The target is a YqcC-like domain-containing protein from Aeromonadales.

Target sequence: MSKLNKKEQVVLSLSNIKTELDKLGLWSNGMNRPDDSAFNTNTPFFMDTMEFHQWLEFVLFPRMMEIVNSDNPLPQKVLIHTYAQEIYRGRWQEYKDLIKTLIEFDKIFEL

Starting minibinder sequence: QANSAANEQFGFSGDLLEAIEAEMEAEDGDDDSEEARKKRLYRIARRIIRKKLRRVRRRLGLDDDDDEE

Every structure and binding outcome here is a computer prediction, not a measurement.

## Mutant 1

Problem: With K38L, is the binder predicted to hold the target more firmly?

Solution: Yes, more firmly. In the binder's second helix, Lys38 forms a salt bridge with target Glu110, whereas Leu38 rests against target Leu111. Binder Glu21 also gains contact with target Lys77, and binder Arg50 pairs with target Glu86, so the benefit may be partly indirect. This mutant becomes the parent, the best design so far, on which further mutations are made.

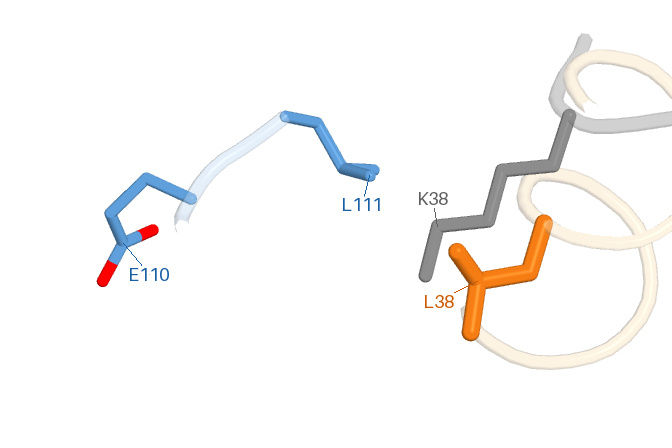
K38L beside target Glu110 and Leu111, with the old side chain gray, the new one orange and target residues blue. Here and below, any dashes link polar atoms that lie close in one sampled model; the text goes by what most predictions agree on, which may be fewer bonds.

## Mutant 2

Problem: What is the predicted verdict on F10Y?

Solution: Neutral. Binder Phe10, in a loop, nestles against target Leu60, Arg63, Met64, Ile67 and Pro75. Tyrosine loses the contacts with Leu60 and Arg63 but keeps the rest, suggesting that this largely nonpolar patch accepts the ring and gains nothing from its hydroxyl. The parent stays.

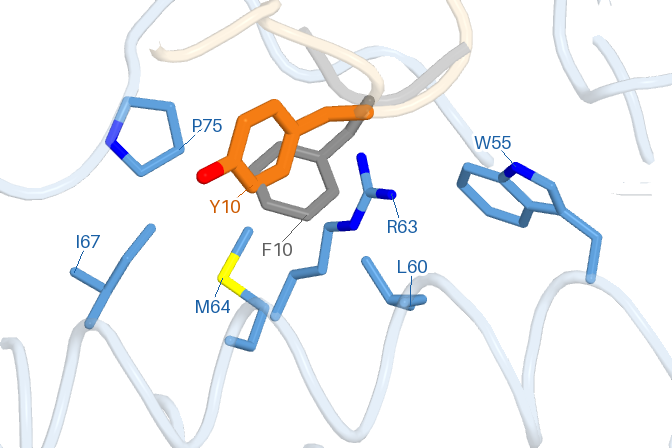
F10Y among target Trp55, Leu60, Arg63, Met64, Ile67 and Pro75.

## Mutant 3

Problem: Up, down, or flat: predicted binding after Y42R?

Solution: Down. Tyr42, in the binder's second helix, lies against target Leu79 and His81. Arginine hydrogen-bonds to His81 and touches target Thr82 but leaves Leu79, and binder Glu21 loses its packing against target Lys77. The new bond apparently fails to repay these losses, so the mutation is dropped.

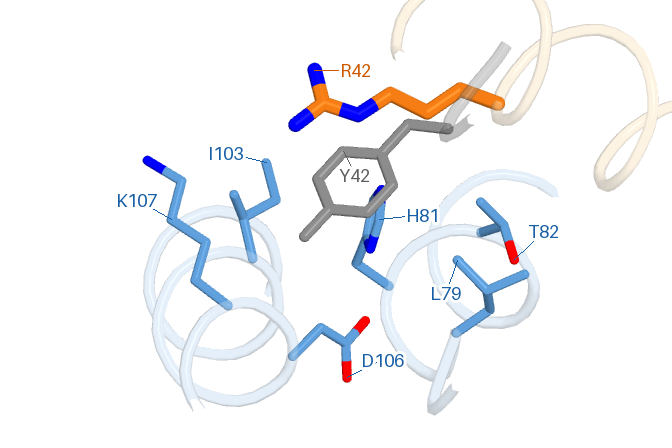
Y42R with nearby target residues, including Leu79, His81 and Thr82.

## Mutant 4

Problem: Would G11D/E21Q/R46I/R57K give a firmer predicted hold on the target?

Solution: No, a far weaker one, and no reliable bound structure emerges. In the parent, binder Glu21 in the first helix forms a salt bridge with target Lys77, while binder Arg46 lies along target Thr82, Gln85 and Glu86, hydrogen-bonding to Gln85. Binder Gly11 and Arg57 only graze the target. Losing the polar links or crowding the glycine's loop could be responsible, but no single mutation can be blamed. The parent is kept.

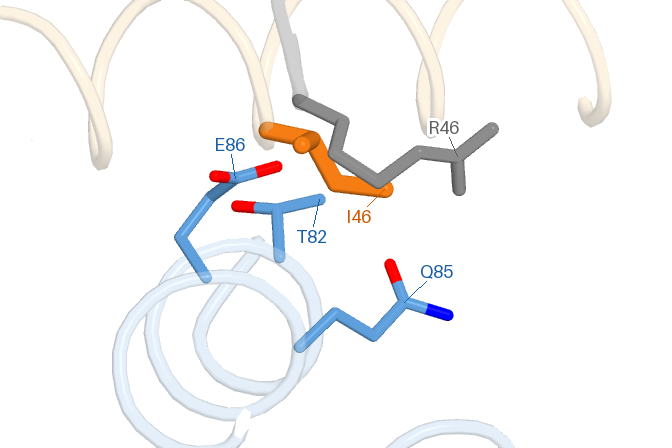
R46I laid onto the parent's pose, near target Thr82, Gln85 and Glu86.

## Mutant 5

Problem: What is the computed verdict on K52E?

Solution: Beneficial. Position 52, in the binder's second helix, touches target Pro44 as either lysine or glutamate, and the only new contact is between binder Gln9 and target Arg63. The contacts explain little, though a negative charge might ease repulsion within this arginine- and lysine-rich helix. K52E joins K38L in the parent.

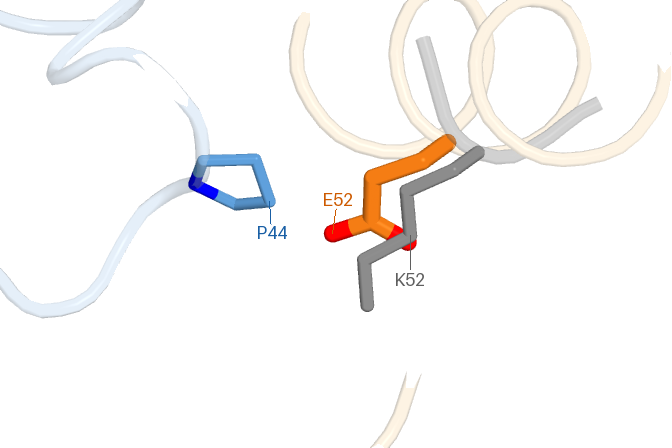
K52E next to target Pro44.

## Mutant 6

Problem: Up, down, or flat: modelled binding after Y42E?

Solution: Down. Like arginine before it, binder Glu42 hydrogen-bonds to target His81 but gives up the tyrosine's contact with target Leu79. Since opposite charges both do worse, lost ring packing seems a likelier cause in these backgrounds than the sign of the charge. The parent is unchanged.

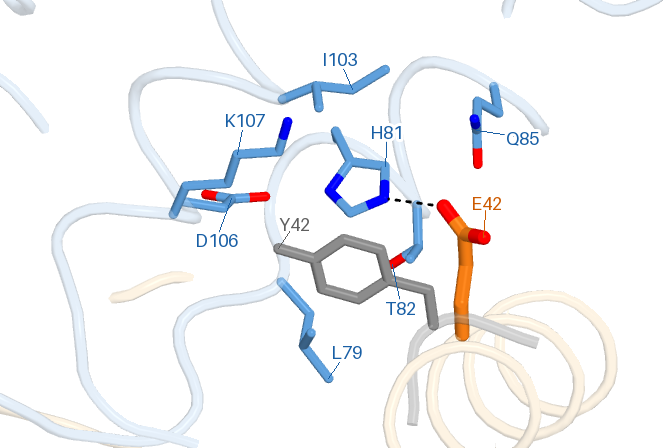
Y42E with target residues including Leu79, His81, Thr82 and Gln85.

## Mutant 7

Problem: Is a binder carrying F10S/V56M/R59N/L60G expected to grip more firmly?

Solution: No, far less firmly, and it cannot be placed on the target with confidence. In the parent's second helix, Val56 touches target Thr43 and Met47, Arg59 brushes Thr43, and binder Leu60 meets target Asp48. Glycine removes that last side chain, while serine is probably too small and polar to cover the patch beneath binder Phe10. Either loss could matter, but their effects are not separated. All four mutations are discarded.

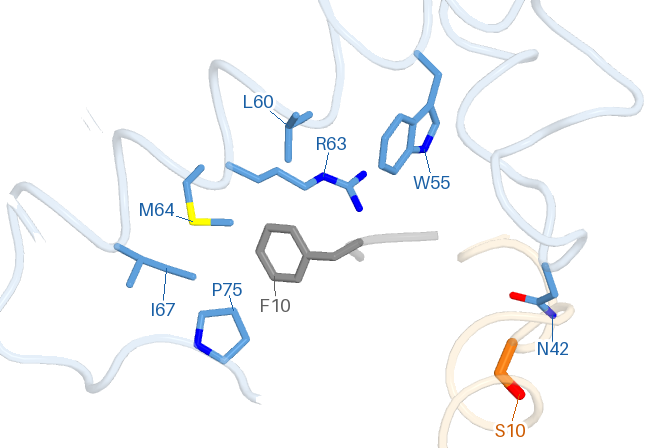
F10S laid onto the parent's pose, with target residues including Leu60, Arg63, Met64, Ile67 and Pro75.

## Mutant 8

Problem: What verdict does the prediction give on F12Y/D28A/Y42E/L53R?

Solution: Beneficial. Binder loop residue Tyr12 keeps the phenylalanine's contacts with target Phe45 and Leu79 and adds a hydrogen bond to target Thr82. Binder Glu42 leaves Leu79 but touches Thr82 and hydrogen-bonds to target His81 and Gln85. In the same helix, Arg53 retains the leucine's contact with target Met47 and reaches target Ile87. Binder loop position 28 makes no steady contact either way.

Y42E alone is detrimental, so its companions apparently offset its cost or help it fit, though none can be credited individually. All four pass into the parent, even though binder Leu38 loses its contact with target Leu111.

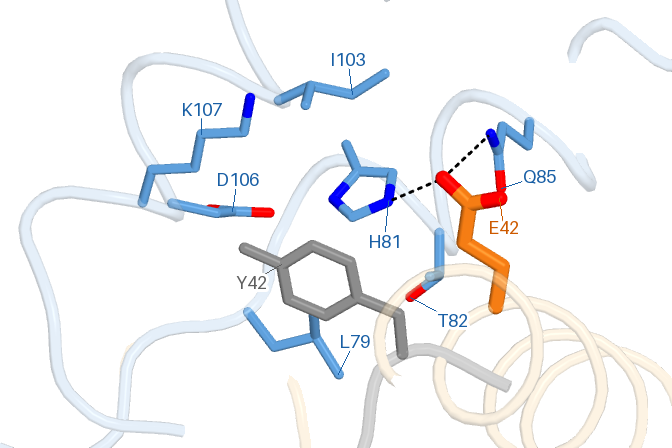
Y42E in the combined mutant, with target residues including Leu79, His81, Thr82 and Gln85.

## Mutant 9

Problem: Up, down, or flat: expected binding after Q9E?

Solution: Flat. In this parent, binder loop position 9 has no lasting contact with the target as glutamine or glutamate, which may explain why the charge matters little. Binder Ala5 and Ala6 pick up contacts with target Asn72 and Gln76, respectively, without evident benefit. Gln9 stays.

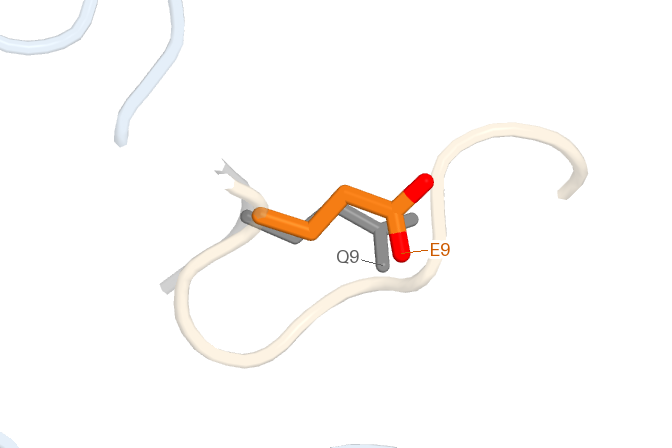
Q9E, with no target residue close enough to be drawn.

## Mutant 10

Problem: With Y12F/E42Y/E52K/R53L, does the modelled binder hold on more firmly?

Solution: No, far less firmly. These mutations restore starting residues. Binder Phe12 loses its links to target Thr82 and Leu79, and binder Tyr42 regains Leu79 but forfeits the hydrogen bonds to target His81 and Gln85. Binder Lys52 adds contact with target Met47, and binder Leu53 with target Tyr83 and Glu86.

Elsewhere, the backbone hydrogen bond from binder Gly11 to target Phe45 disappears, as does the salt bridge from binder Arg50 to Glu86. The added contacts seemingly cannot replace this polar network. The parent stands.

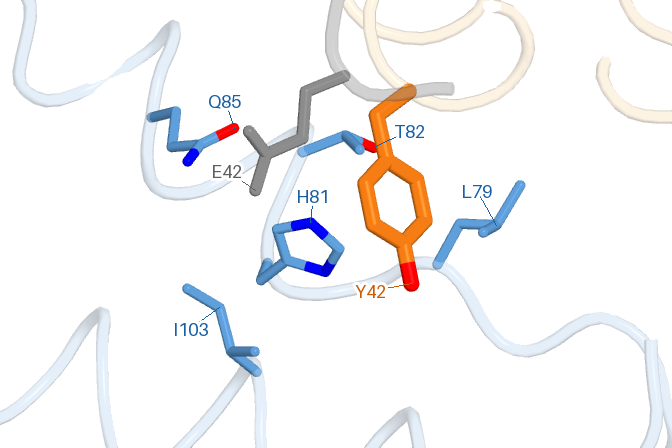
E42Y near target Leu79, His81, Thr82, Gln85 and Ile103.

## Mutant 11

Problem: What is the predicted verdict on E21F?

Solution: Strongly detrimental, with no trustworthy bound arrangement. Glu21, in the binder's first helix, lies against target Lys77 and Leu111 and forms a salt bridge with the lysine. A bulky, uncharged ring cannot make that pairing, which suggests that charge or fit is important here. The parent keeps Glu21.

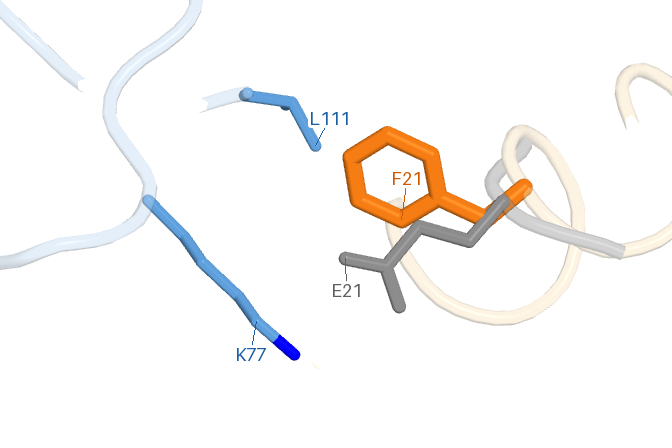
E21F laid onto the parent's pose, beside target Lys77 and Leu111.

## Mutant 12

Problem: Up, down, or flat: computed binding after E21W/R46N/R50N/E52F?

Solution: Far down, and the binder's placement becomes uncertain. The mutations remove the side chains linking binder Glu21 to target Lys77, binder Arg46 to target Gln85, and binder Arg50 to target Glu86. They also replace binder Glu52 beside target Pro44. Given E21F, a ring at position 21 might suffice to explain the fall, but the others may contribute. None is carried forward.

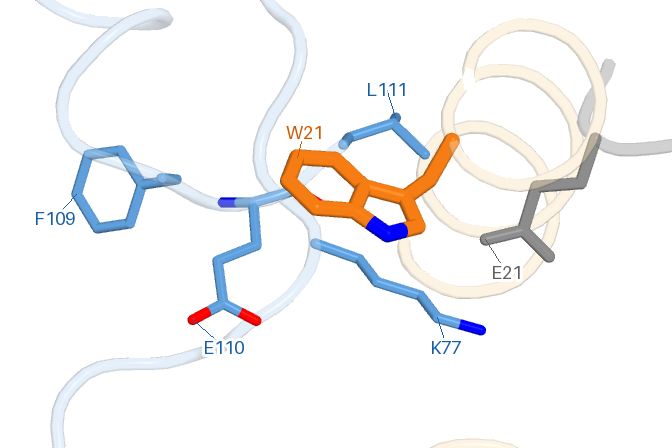
E21W laid onto the parent's pose, near target Lys77, Phe109, Glu110 and Leu111.

## Mutant 13

Problem: Would F10H make the predicted hold firmer?

Solution: No, much weaker. Binder His10 keeps contact with target Pro75 and hydrogen-bonds to the backbone of target Gln76, but abandons target Leu60, Arg63, Met64 and Ile67. The tolerated tyrosine retains Met64 and Ile67, so the smaller, more polar histidine probably suffers from leaving those greasy side chains uncovered. Phe10 remains.

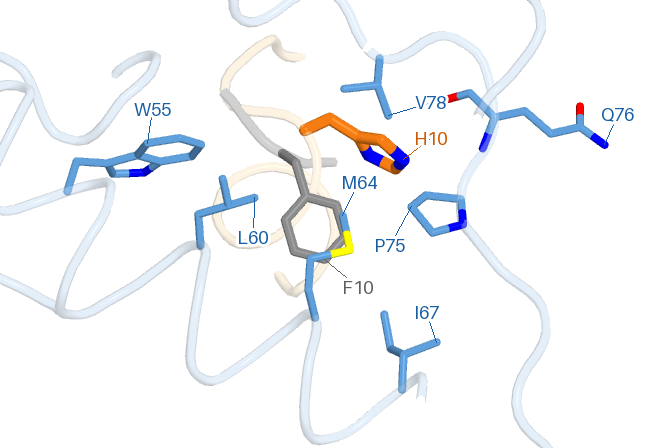
F10H with target residues including Leu60, Met64, Ile67, Pro75 and Gln76.

## Mutant 14

Problem: What is the modelled verdict on N7L?

Solution: Detrimental. Neither asparagine nor leucine at this binder loop position touches the target steadily, so the contacts do not explain the decline. The parent retains Asn7.

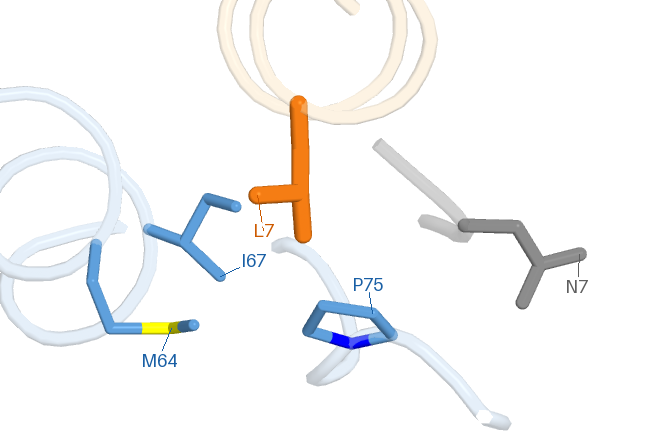
N7L with the old binder laid onto the new pose, near target Met64, Ile67 and Pro75.

## Mutant 15

Problem: Up, down, or flat: predicted binding after N3P?

Solution: Flat. Asn3, in the binder's opening loop, has no stable target contact, and proline only skims target Glu66. The position appears peripheral, and the mutation is not kept.

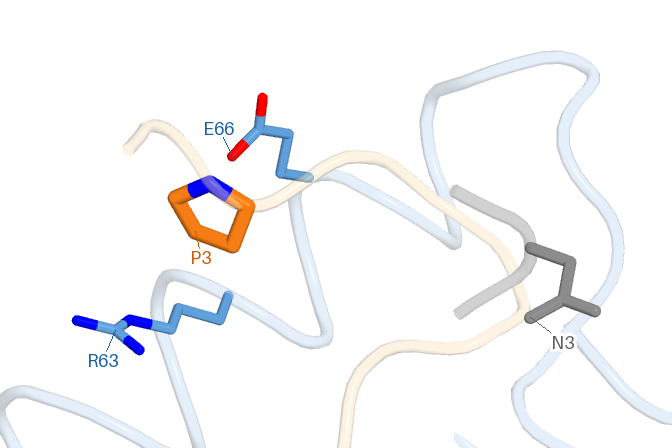
N3P with the old binder laid onto the new pose, near target Arg63 and Glu66.

## Mutant 16

Problem: Given G29D, is the binder expected to hold the target more firmly?

Solution: No, about as firmly as before. Binder loop position 29 makes no steady target contact in either form. Binder Arg46 exchanges its hydrogen bond to target Gln85 for a salt bridge with target Glu86, perhaps an even trade. The parent stays.

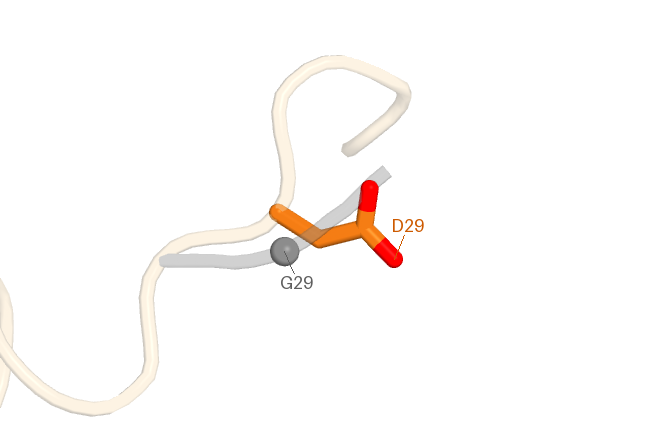
G29D, with no target residue near enough to be shown.

## What this target wants

The best design is mutant 8, which carries F12Y/D28A/K38L/Y42E/K52E/L53R relative to the start. It is predicted to bind far better than the starting design, with a confidently modelled interface.

Final sequence: QANSAANEQFGYSGDLLEAIEAEMEAEAGDDDSEEARLKRLERIARRIIRKERRRVRRRLGLDDDDDEE

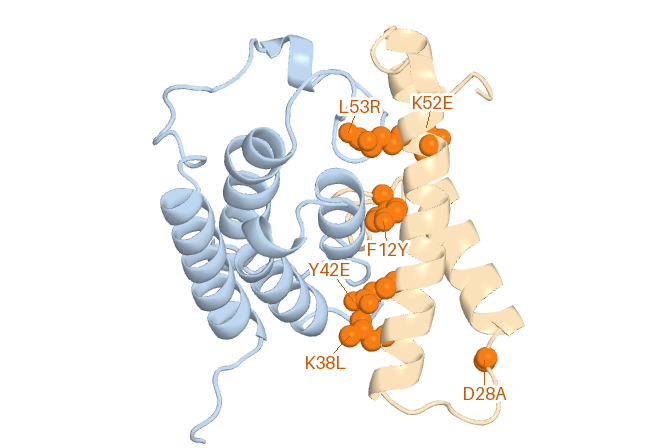
The whole final complex, with the target pale blue, the binder pale orange and side chains that differ from the start as orange spheres.

The predictions favor a large aromatic ring at binder position 10, covering target Met64, Ile67 and Pro75. Beside it, the best design uses Gly11 for a backbone hydrogen bond to target Phe45, and Tyr12 to combine ring packing with a hydrogen bond to target Thr82. In the first helix, glutamate is favored at position 21, opposite target Lys77.

Along the binder's second helix, the favored surface mixes chemistries. Nonpolar Leu41, Ala45, Ile49 and Val56 cover target Leu79, Thr82, Tyr83 and Met47, while Arg46 and Arg50 make polar links to target Gln85 and Glu86, although none of these is tested alone. Leu38 and Glu52 each improve predicted binding as single mutations, whereas Tyr12, Glu42 and Arg53 are supported only as a group, alongside Ala28.

The predictions argue against serine or histidine at binder position 10, a bulky ring at 21, leucine at 7, and a charged residue at 42 without accompanying changes. A new hydrogen bond does not by itself improve predicted binding when it comes at the cost of nonpolar packing.